The target is coenzyme PQQ synthesis protein D (PqqD) from Intrasporangiaceae.

Target sequence: MKVQRWEATDELLRDGEAAILIRGNVVRLTELSTVIYLLTDRAIDVRDLADQLESRFGVPTDDSTLRKTNDAVAELIRYGILRRA

Starting nanobody, numbered sequentially along the chain: QVQLVESGGGLVQAGGSLRLSCAASGRTSSIYAMGWFRQAPGKEREIVGAINWDSGRTYYADSVRGRVTISRDYAQNTVYLQMNSLKPEDTAVYYCAAHTSAVNFPPLSEGSYNYWGQGTQVTVSS

Every structure and every effect on binding described here is a computational prediction, not a measurement.

## Candidate 1: Val103→Asn

Val103→Asn, in the binder's CDR3, is predicted to destabilize the complex severely. In the starting design, which serves as the first template, the valine rests against the target's Val27 and Tyr79. The asparagine variant yields no reliable binding geometry, so its contacts are unknown. A polar amide is plausibly a poor partner for this hydrophobic patch.

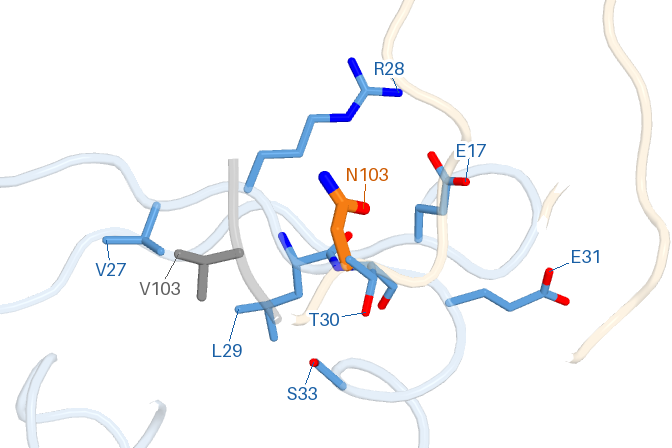
Val103→Asn laid onto the template's pose near target Val27, Arg28 and Leu29, with the old side chain in gray, the new one in orange and target residues in blue. Dashes in these pictures mark polar contacts in a single prediction; the description keeps to bonds found in a majority of the models.

## Candidate 2: Arg57→Asn

With Arg57→Asn in CDR2, predicted binding is reduced. The arginine lies along the target's Asp15, forming a salt bridge and a hydrogen bond to its backbone. The shorter asparagine bonds to target Glu31 instead, while the binder's Asn52 loses its own hydrogen bond to that glutamate. The two amides may be competing for one partner.

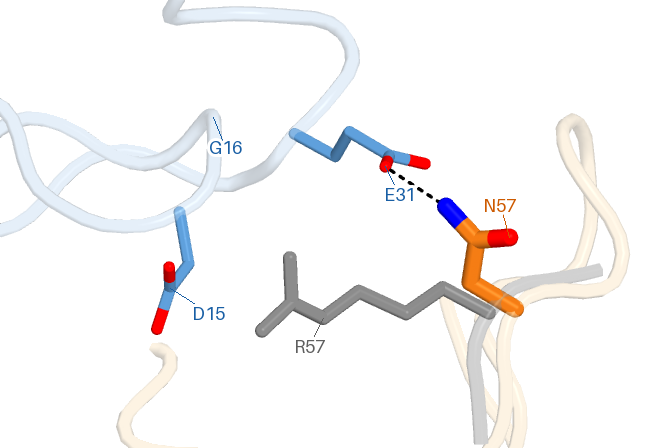
Arg57→Asn with target Asp15, Gly16 and Glu31.

## Candidate 3: Ser55→Gly

Ser55→Gly, also in CDR2, sharply reduces predicted binding. The serine hydrogen-bonds to the target's Glu31 and touches its Phe57. Glycine has no side chain to do either and may also loosen the loop, though the variant's placement is too uncertain to separate these effects.

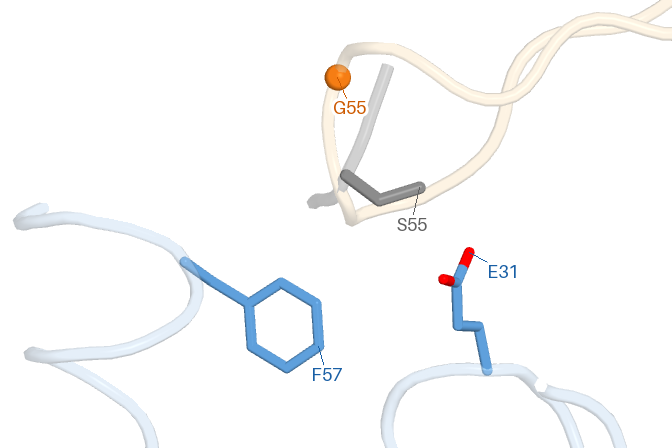
Ser55→Gly laid onto the template's pose beside target Glu31 and Phe57.

## Candidate 4: Trp53→Tyr

The CDR2 change Trp53→Tyr is predicted to destabilize the complex strongly. The tryptophan only grazes the target's Lys68, and tyrosine makes no consistent contact. Three other binder residues lose packing: Tyr32 against target Ala72, Asn52 against Glu31 and Arg57 against Asp15. This suggests that the large indole ring supports the surrounding loops.

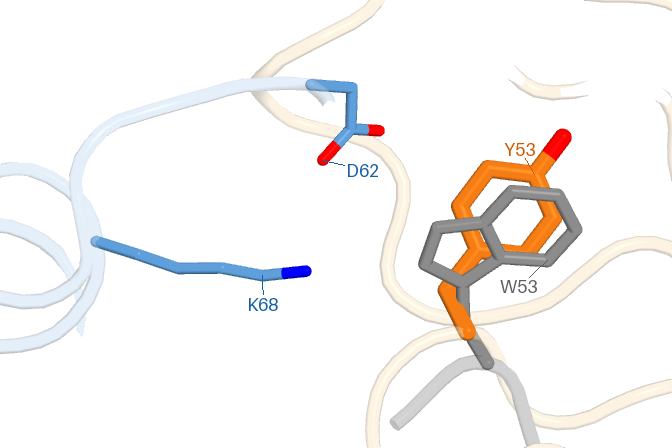
Trp53→Tyr near target Asp62 and Lys68.

## Candidate 5: Asn52→Arg

Predicted binding falls steeply with Asn52→Arg in CDR2. The asparagine touches and hydrogen-bonds to the target's Glu31. Arginine keeps the touch without the bond, and reaches target Glu17 to form a salt bridge. Meanwhile, the binder's Tyr59 loses its hydrogen bond to Glu17, and its Ser55 leaves target Phe57. Despite the complementary charge, the long side chain probably crowds its neighbours.

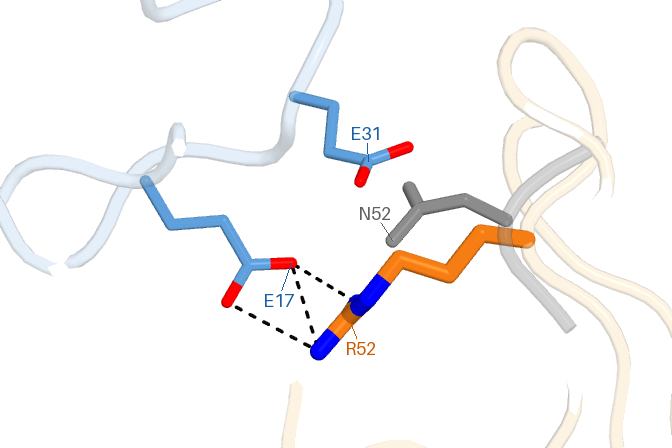
Asn52→Arg with target Glu17 and Glu31.

## Candidate 6: Arg57→Pro

Arg57→Pro is predicted to destabilize the complex greatly, and no dependable pose emerges. Proline cannot reproduce the arginine's hydrogen bond or salt bridge with target Asp15. It also restricts the backbone and lacks an amide hydrogen, so distortion of CDR2 is a likely contributor.

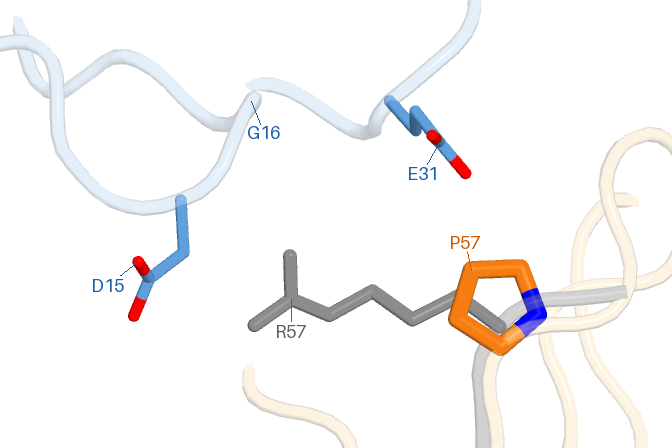
Arg57→Pro near target Asp15, Gly16 and Glu31.

## Candidate 7: Phe105→Asp

Phe105→Asp, in CDR3, reduces predicted binding. The phenyl ring sits against the target's Thr30, whereas aspartate finds no lasting partner, and the binder's Tyr59 loses its hydrogen bond to target Glu17. The cost may come from removing nonpolar surface while adding negative charge near that glutamate.

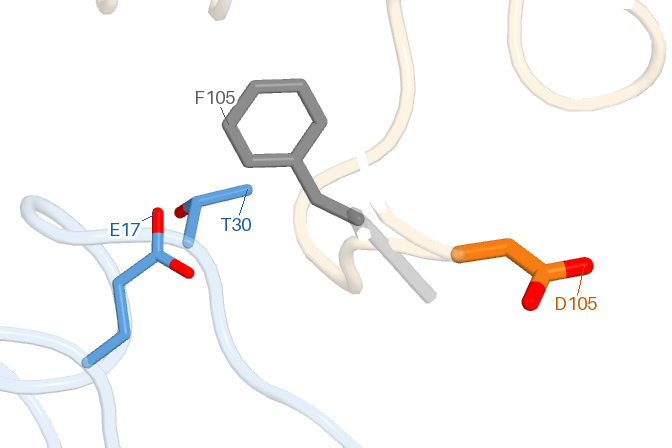
Phe105→Asp with target Glu17 and Thr30.

## Candidate 8: Pro106→Asp

Pro106→Asp, in CDR3, is predicted to stabilize the complex. The proline leans on the target's Arg28, which the aspartate only brushes, without a salt bridge. The binder's Asn104 gains a hydrogen bond to the Arg28 backbone, although its Tyr32 and Phe105 lose contact with target Ala72 and Thr30, respectively. Releasing the proline's constraint may let the loop settle against the target strand, and a negative charge near the arginine could help. This candidate becomes the template.

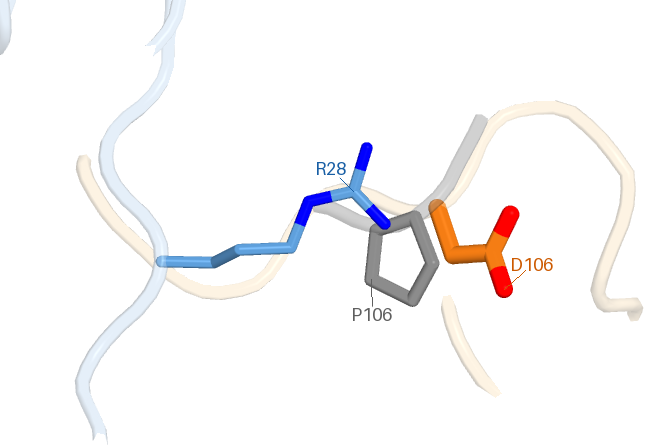
Pro106→Asp beside target Arg28.

## Candidate 9: Val103→Asn

On the template carrying Asp106, Val103→Asn again causes a large drop in predicted binding. This time the contacts are resolved. Asparagine touches the target's Val27 and Tyr79, as valine does, and also its Leu29. The binder's Phe105 gains contact with target Glu17 and Thr30, but Asn104 loses the extra bond to the Arg28 backbone. Enclosing an amide among nonpolar groups probably costs more than the added contacts return.

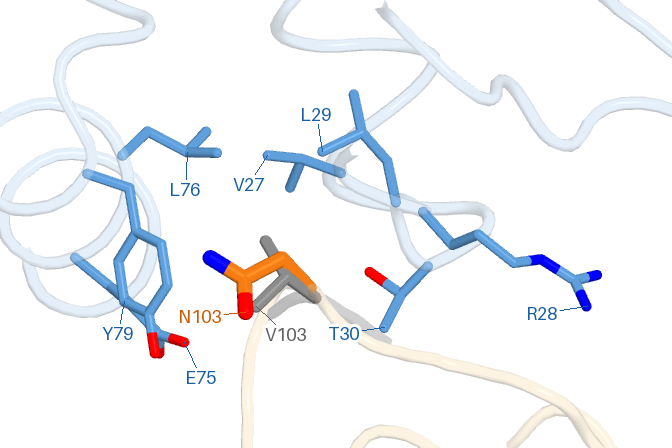
Val103→Asn among target Val27, Leu29 and Tyr79.

## Candidate 10: Tyr32→Ile

Tyr32→Ile, in CDR1, leaves predicted binding essentially unchanged. The tyrosine spans the target's Thr30, Leu32 and Lys68. Isoleucine reaches only Thr30, and the binder's Asp54 also loses contact with target Leu32. The ring's wider reach appears dispensable here, but with no gain the template keeps tyrosine.

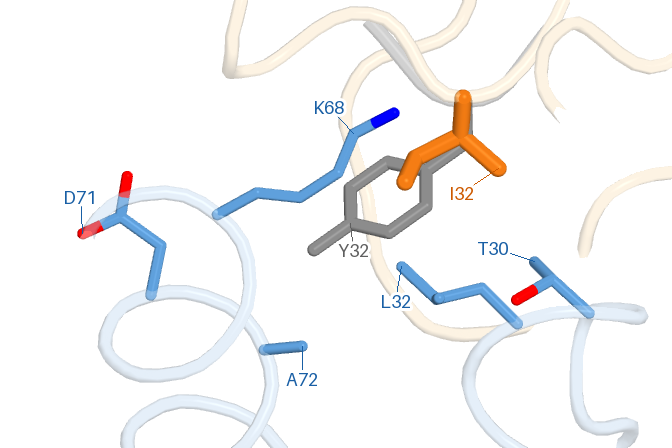
Tyr32→Ile near target Thr30, Leu32 and Lys68.

## Candidate 11: His99→Val

The CDR3 change His99→Val is predicted to destabilize the complex markedly. Histidine makes only glancing contact with the target's Thr30, and valine has no persistent contact. Further along the loop, the binder's Phe105 gains a main-chain hydrogen bond with target Arg28 and meets Glu17 and Leu29, while Asn104 loses its extra bond to Arg28. The histidine seems to matter mainly for the shape of CDR3.

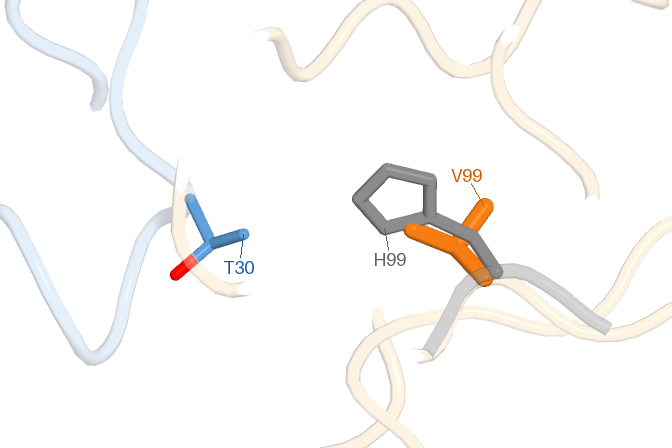
His99→Val beside target Thr30.

## Candidate 12: Val103→Tyr

Predicted binding is reduced by Val103→Tyr. The ring keeps valine's partners, the target's Val27 and Tyr79, but the binder's Ser101 loses its hydrogen bond to target Glu75, and Asn104 loses its extra bond to Arg28. In exchange, the binder's Phe105 touches target Glu17 and bonds to the Arg28 backbone, and its Arg57 recovers a salt bridge with Asp15 that the current template lacks. Tyrosine may suit the patch better than asparagine does, yet be bulky enough to shift the loop.

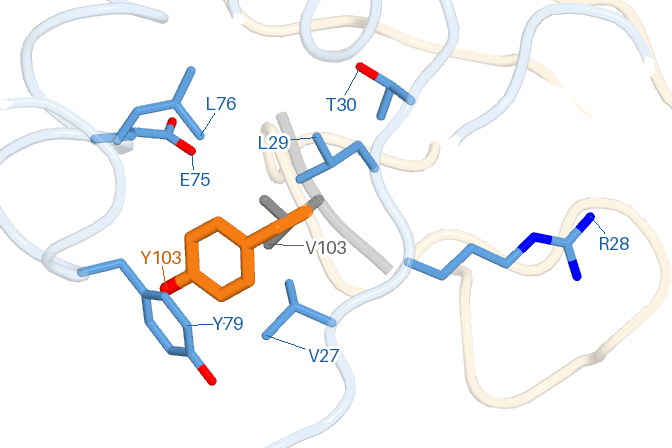
Val103→Tyr near target Val27, Glu75 and Tyr79.

## Candidate 13: Asn104→Trp

Asn104→Trp, in CDR3, is predicted to weaken binding substantially. Asparagine holds the backbone of target Arg28 through both its main chain and its side chain. Tryptophan retains the main-chain bond but replaces the other with packing against target Arg28 and Thr30. A small polar group appears to fit this strand edge better than a large ring.

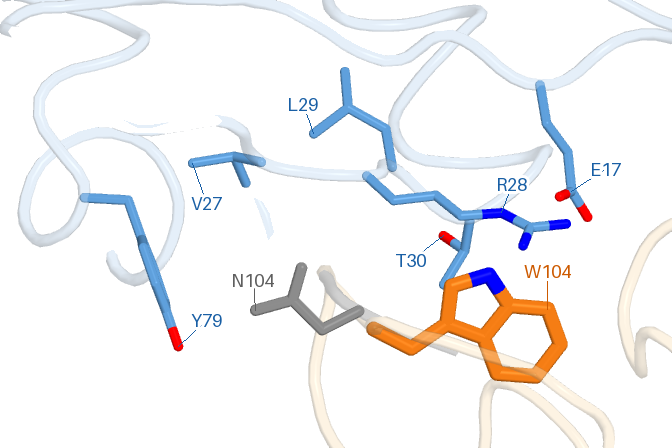
Asn104→Trp with target Arg28, Leu29 and Thr30.

## Candidate 14: Ser29→Tyr

With Ser29→Tyr in CDR1, predicted binding is improved. Both residues lie against Arg67 on a target helix, and no new partner appears to account for the gain. An aromatic ring could cover more of the arginine's long side chain than serine does. The change joins Asp106 in the template.

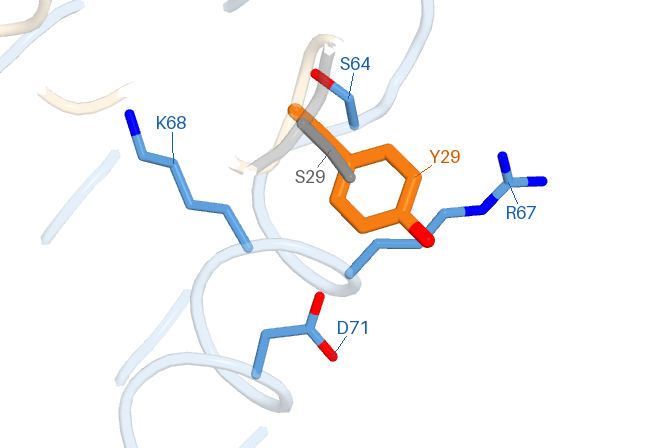
Ser29→Tyr near target Ser64, Arg67 and Lys68.

## Candidate 15: Asn52→Asp

Asn52→Asp is predicted to stabilize the complex. In this template the asparagine touches the target's Glu31 without a hydrogen bond. Aspartate keeps that contact but brings its negative charge close to target Glu17 and Glu31, which would normally be unfavorable. The binder's Tyr59 gains a hydrogen bond to Glu17, while its Tyr32 leaves target Leu32.

The contacts do not fully explain the improvement. Taken with the arginine result, it suggests that compact size and the positioning of neighbours matter more here than charge pairing. Asp52 is carried forward with Tyr29 and Asp106.

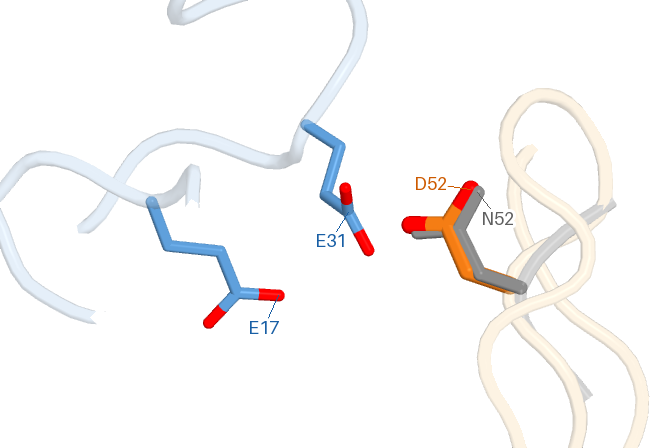
Asn52→Asp with target Glu17 and Glu31.

## Candidate 16: Tyr32→Glu

Tyr32→Glu is predicted to destabilize the complex. The template's tyrosine contacts the target's Thr30 and Lys68. Glutamate hydrogen-bonds to Thr30 and touches target Leu32 but loses Lys68, while the binder's Tyr29 picks up target Ser64. The new bond may not repay the cost of partly burying a charge.

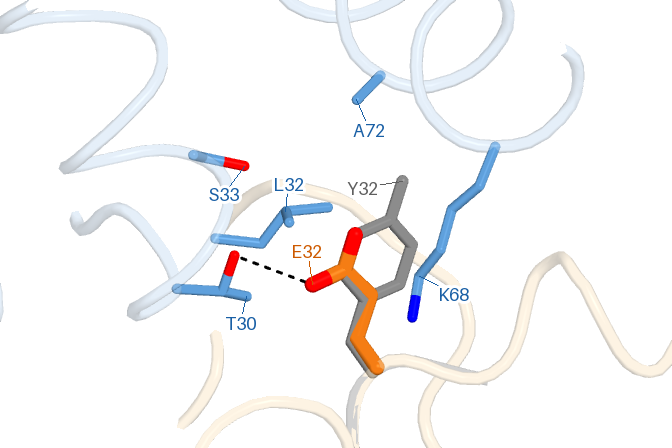
Tyr32→Glu near target Thr30, Leu32 and Lys68.

## Candidate 17: Arg57→His

Predicted binding holds roughly level with Arg57→His. The arginine's packing and backbone hydrogen bond at target Asp15 give way to a faint contact with Glu31, and the binder's Tyr59 loses its bond to target Glu17. Why these losses cost so little is unclear. They do suggest that losing Asp15 alone need not explain the earlier asparagine and proline results, although those used a different template. Arginine stays.

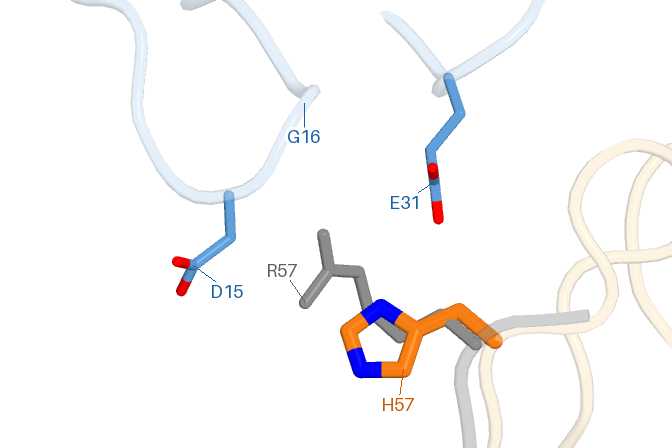
Arg57→His near target Asp15, Gly16 and Glu31.

## Candidate 18: Tyr32→Phe

Tyr32→Phe has no clear effect on predicted binding. Phenylalanine preserves the contacts with target Thr30 and Lys68 and adds Ala72, while the binder's Tyr29 reaches target Ser64. The tyrosine's hydroxyl therefore seems to contribute little. The template is unchanged.

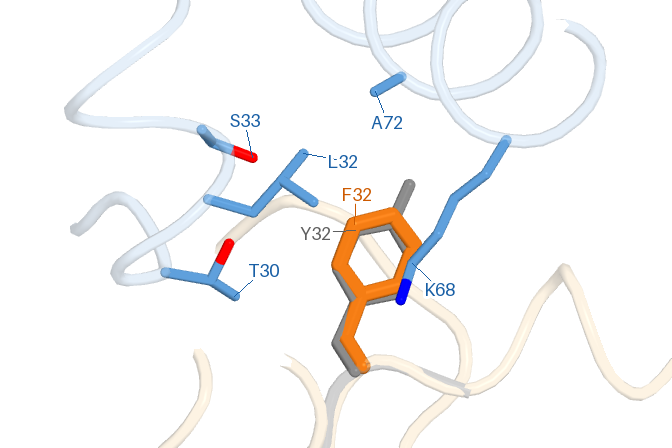
Tyr32→Phe near target Thr30, Lys68 and Ala72.

## Candidate 19: Tyr32→Leu

Tyr32→Leu reduces predicted binding. Leucine still meets the target's Thr30 and Lys68, but CDR3 rearranges: the binder's Ala102 loses its hydrogen bonds to Thr30, and Asn104 loses its side-chain bond to target Arg28. New contacts link binder Ala102 to target Leu76, Asn104 to Tyr79, and Asp52 to the Glu31 backbone. Since isoleucine was tolerated on an earlier template, the likely problem is the way leucine's shape disturbs CDR3, rather than the missing ring.

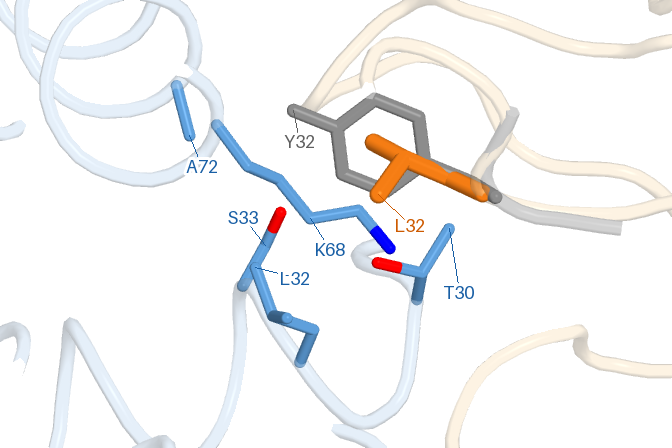
Tyr32→Leu near target Thr30, Leu32 and Lys68.

## Final design

The best design overall is candidate 15, carrying Ser29→Tyr + Asn52→Asp + Pro106→Asp. Its predicted binding is greatly improved over the start, and its interface is modelled with confidence.

Final sequence: QVQLVESGGGLVQAGGSLRLSCAASGRTYSIYAMGWFRQAPGKEREIVGAIDWDSGRTYYADSVRGRVTISRDYAQNTVYLQMNSLKPEDTAVYYCAAHTSAVNFDPLSEGSYNYWGQGTQVTVSS

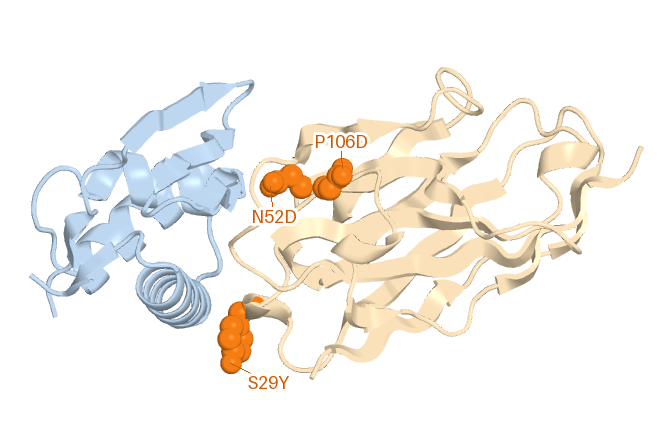
The whole final complex, with the target in pale blue, the binder in pale orange and the side chains that differ from the start as orange spheres.

## What the predictions favor

The predictions favor a CDR3 held closely against the target's Val27 to Thr30 segment. The backbone of binder Ala102 bonds to target Thr30, Ser33 and Glu75, Ser101 also bonds to Glu75, and Asn104 and the Phe105 backbone engage Arg28. Binder position 103 prefers a compact hydrophobic side chain against target Val27 and Tyr79, and position 104 a small polar one. Aspartate is favored over proline at 106, but not over phenylalanine at 105.

In CDR2, the preference is for a short side chain at 52, with aspartate the best tried, and for serine at 55 to bond with target Glu31. The binder's Tyr59 bonds to target Glu17, and its Asp54 pairs with Lys68, though neither was varied. Position 57 accepts arginine or histidine, while asparagine and especially proline are disfavored.

In CDR1, tyrosine at 29 is favored against the target's Arg67 and Lys68. Binder position 32 tolerates tyrosine, phenylalanine or isoleucine beside target Thr30, but fares worse with glutamate or leucine.

The predictions argue for keeping the binder's Trp53 and His99, which have little direct contact but appear to support the loops. They argue against bulk at 52, 103 and 104, an amide at 103 and glycine at 55. A new salt bridge or extra packing is a poor guide by itself, since several candidates gain one, lose hydrogen bonds nearby and are predicted to bind less well.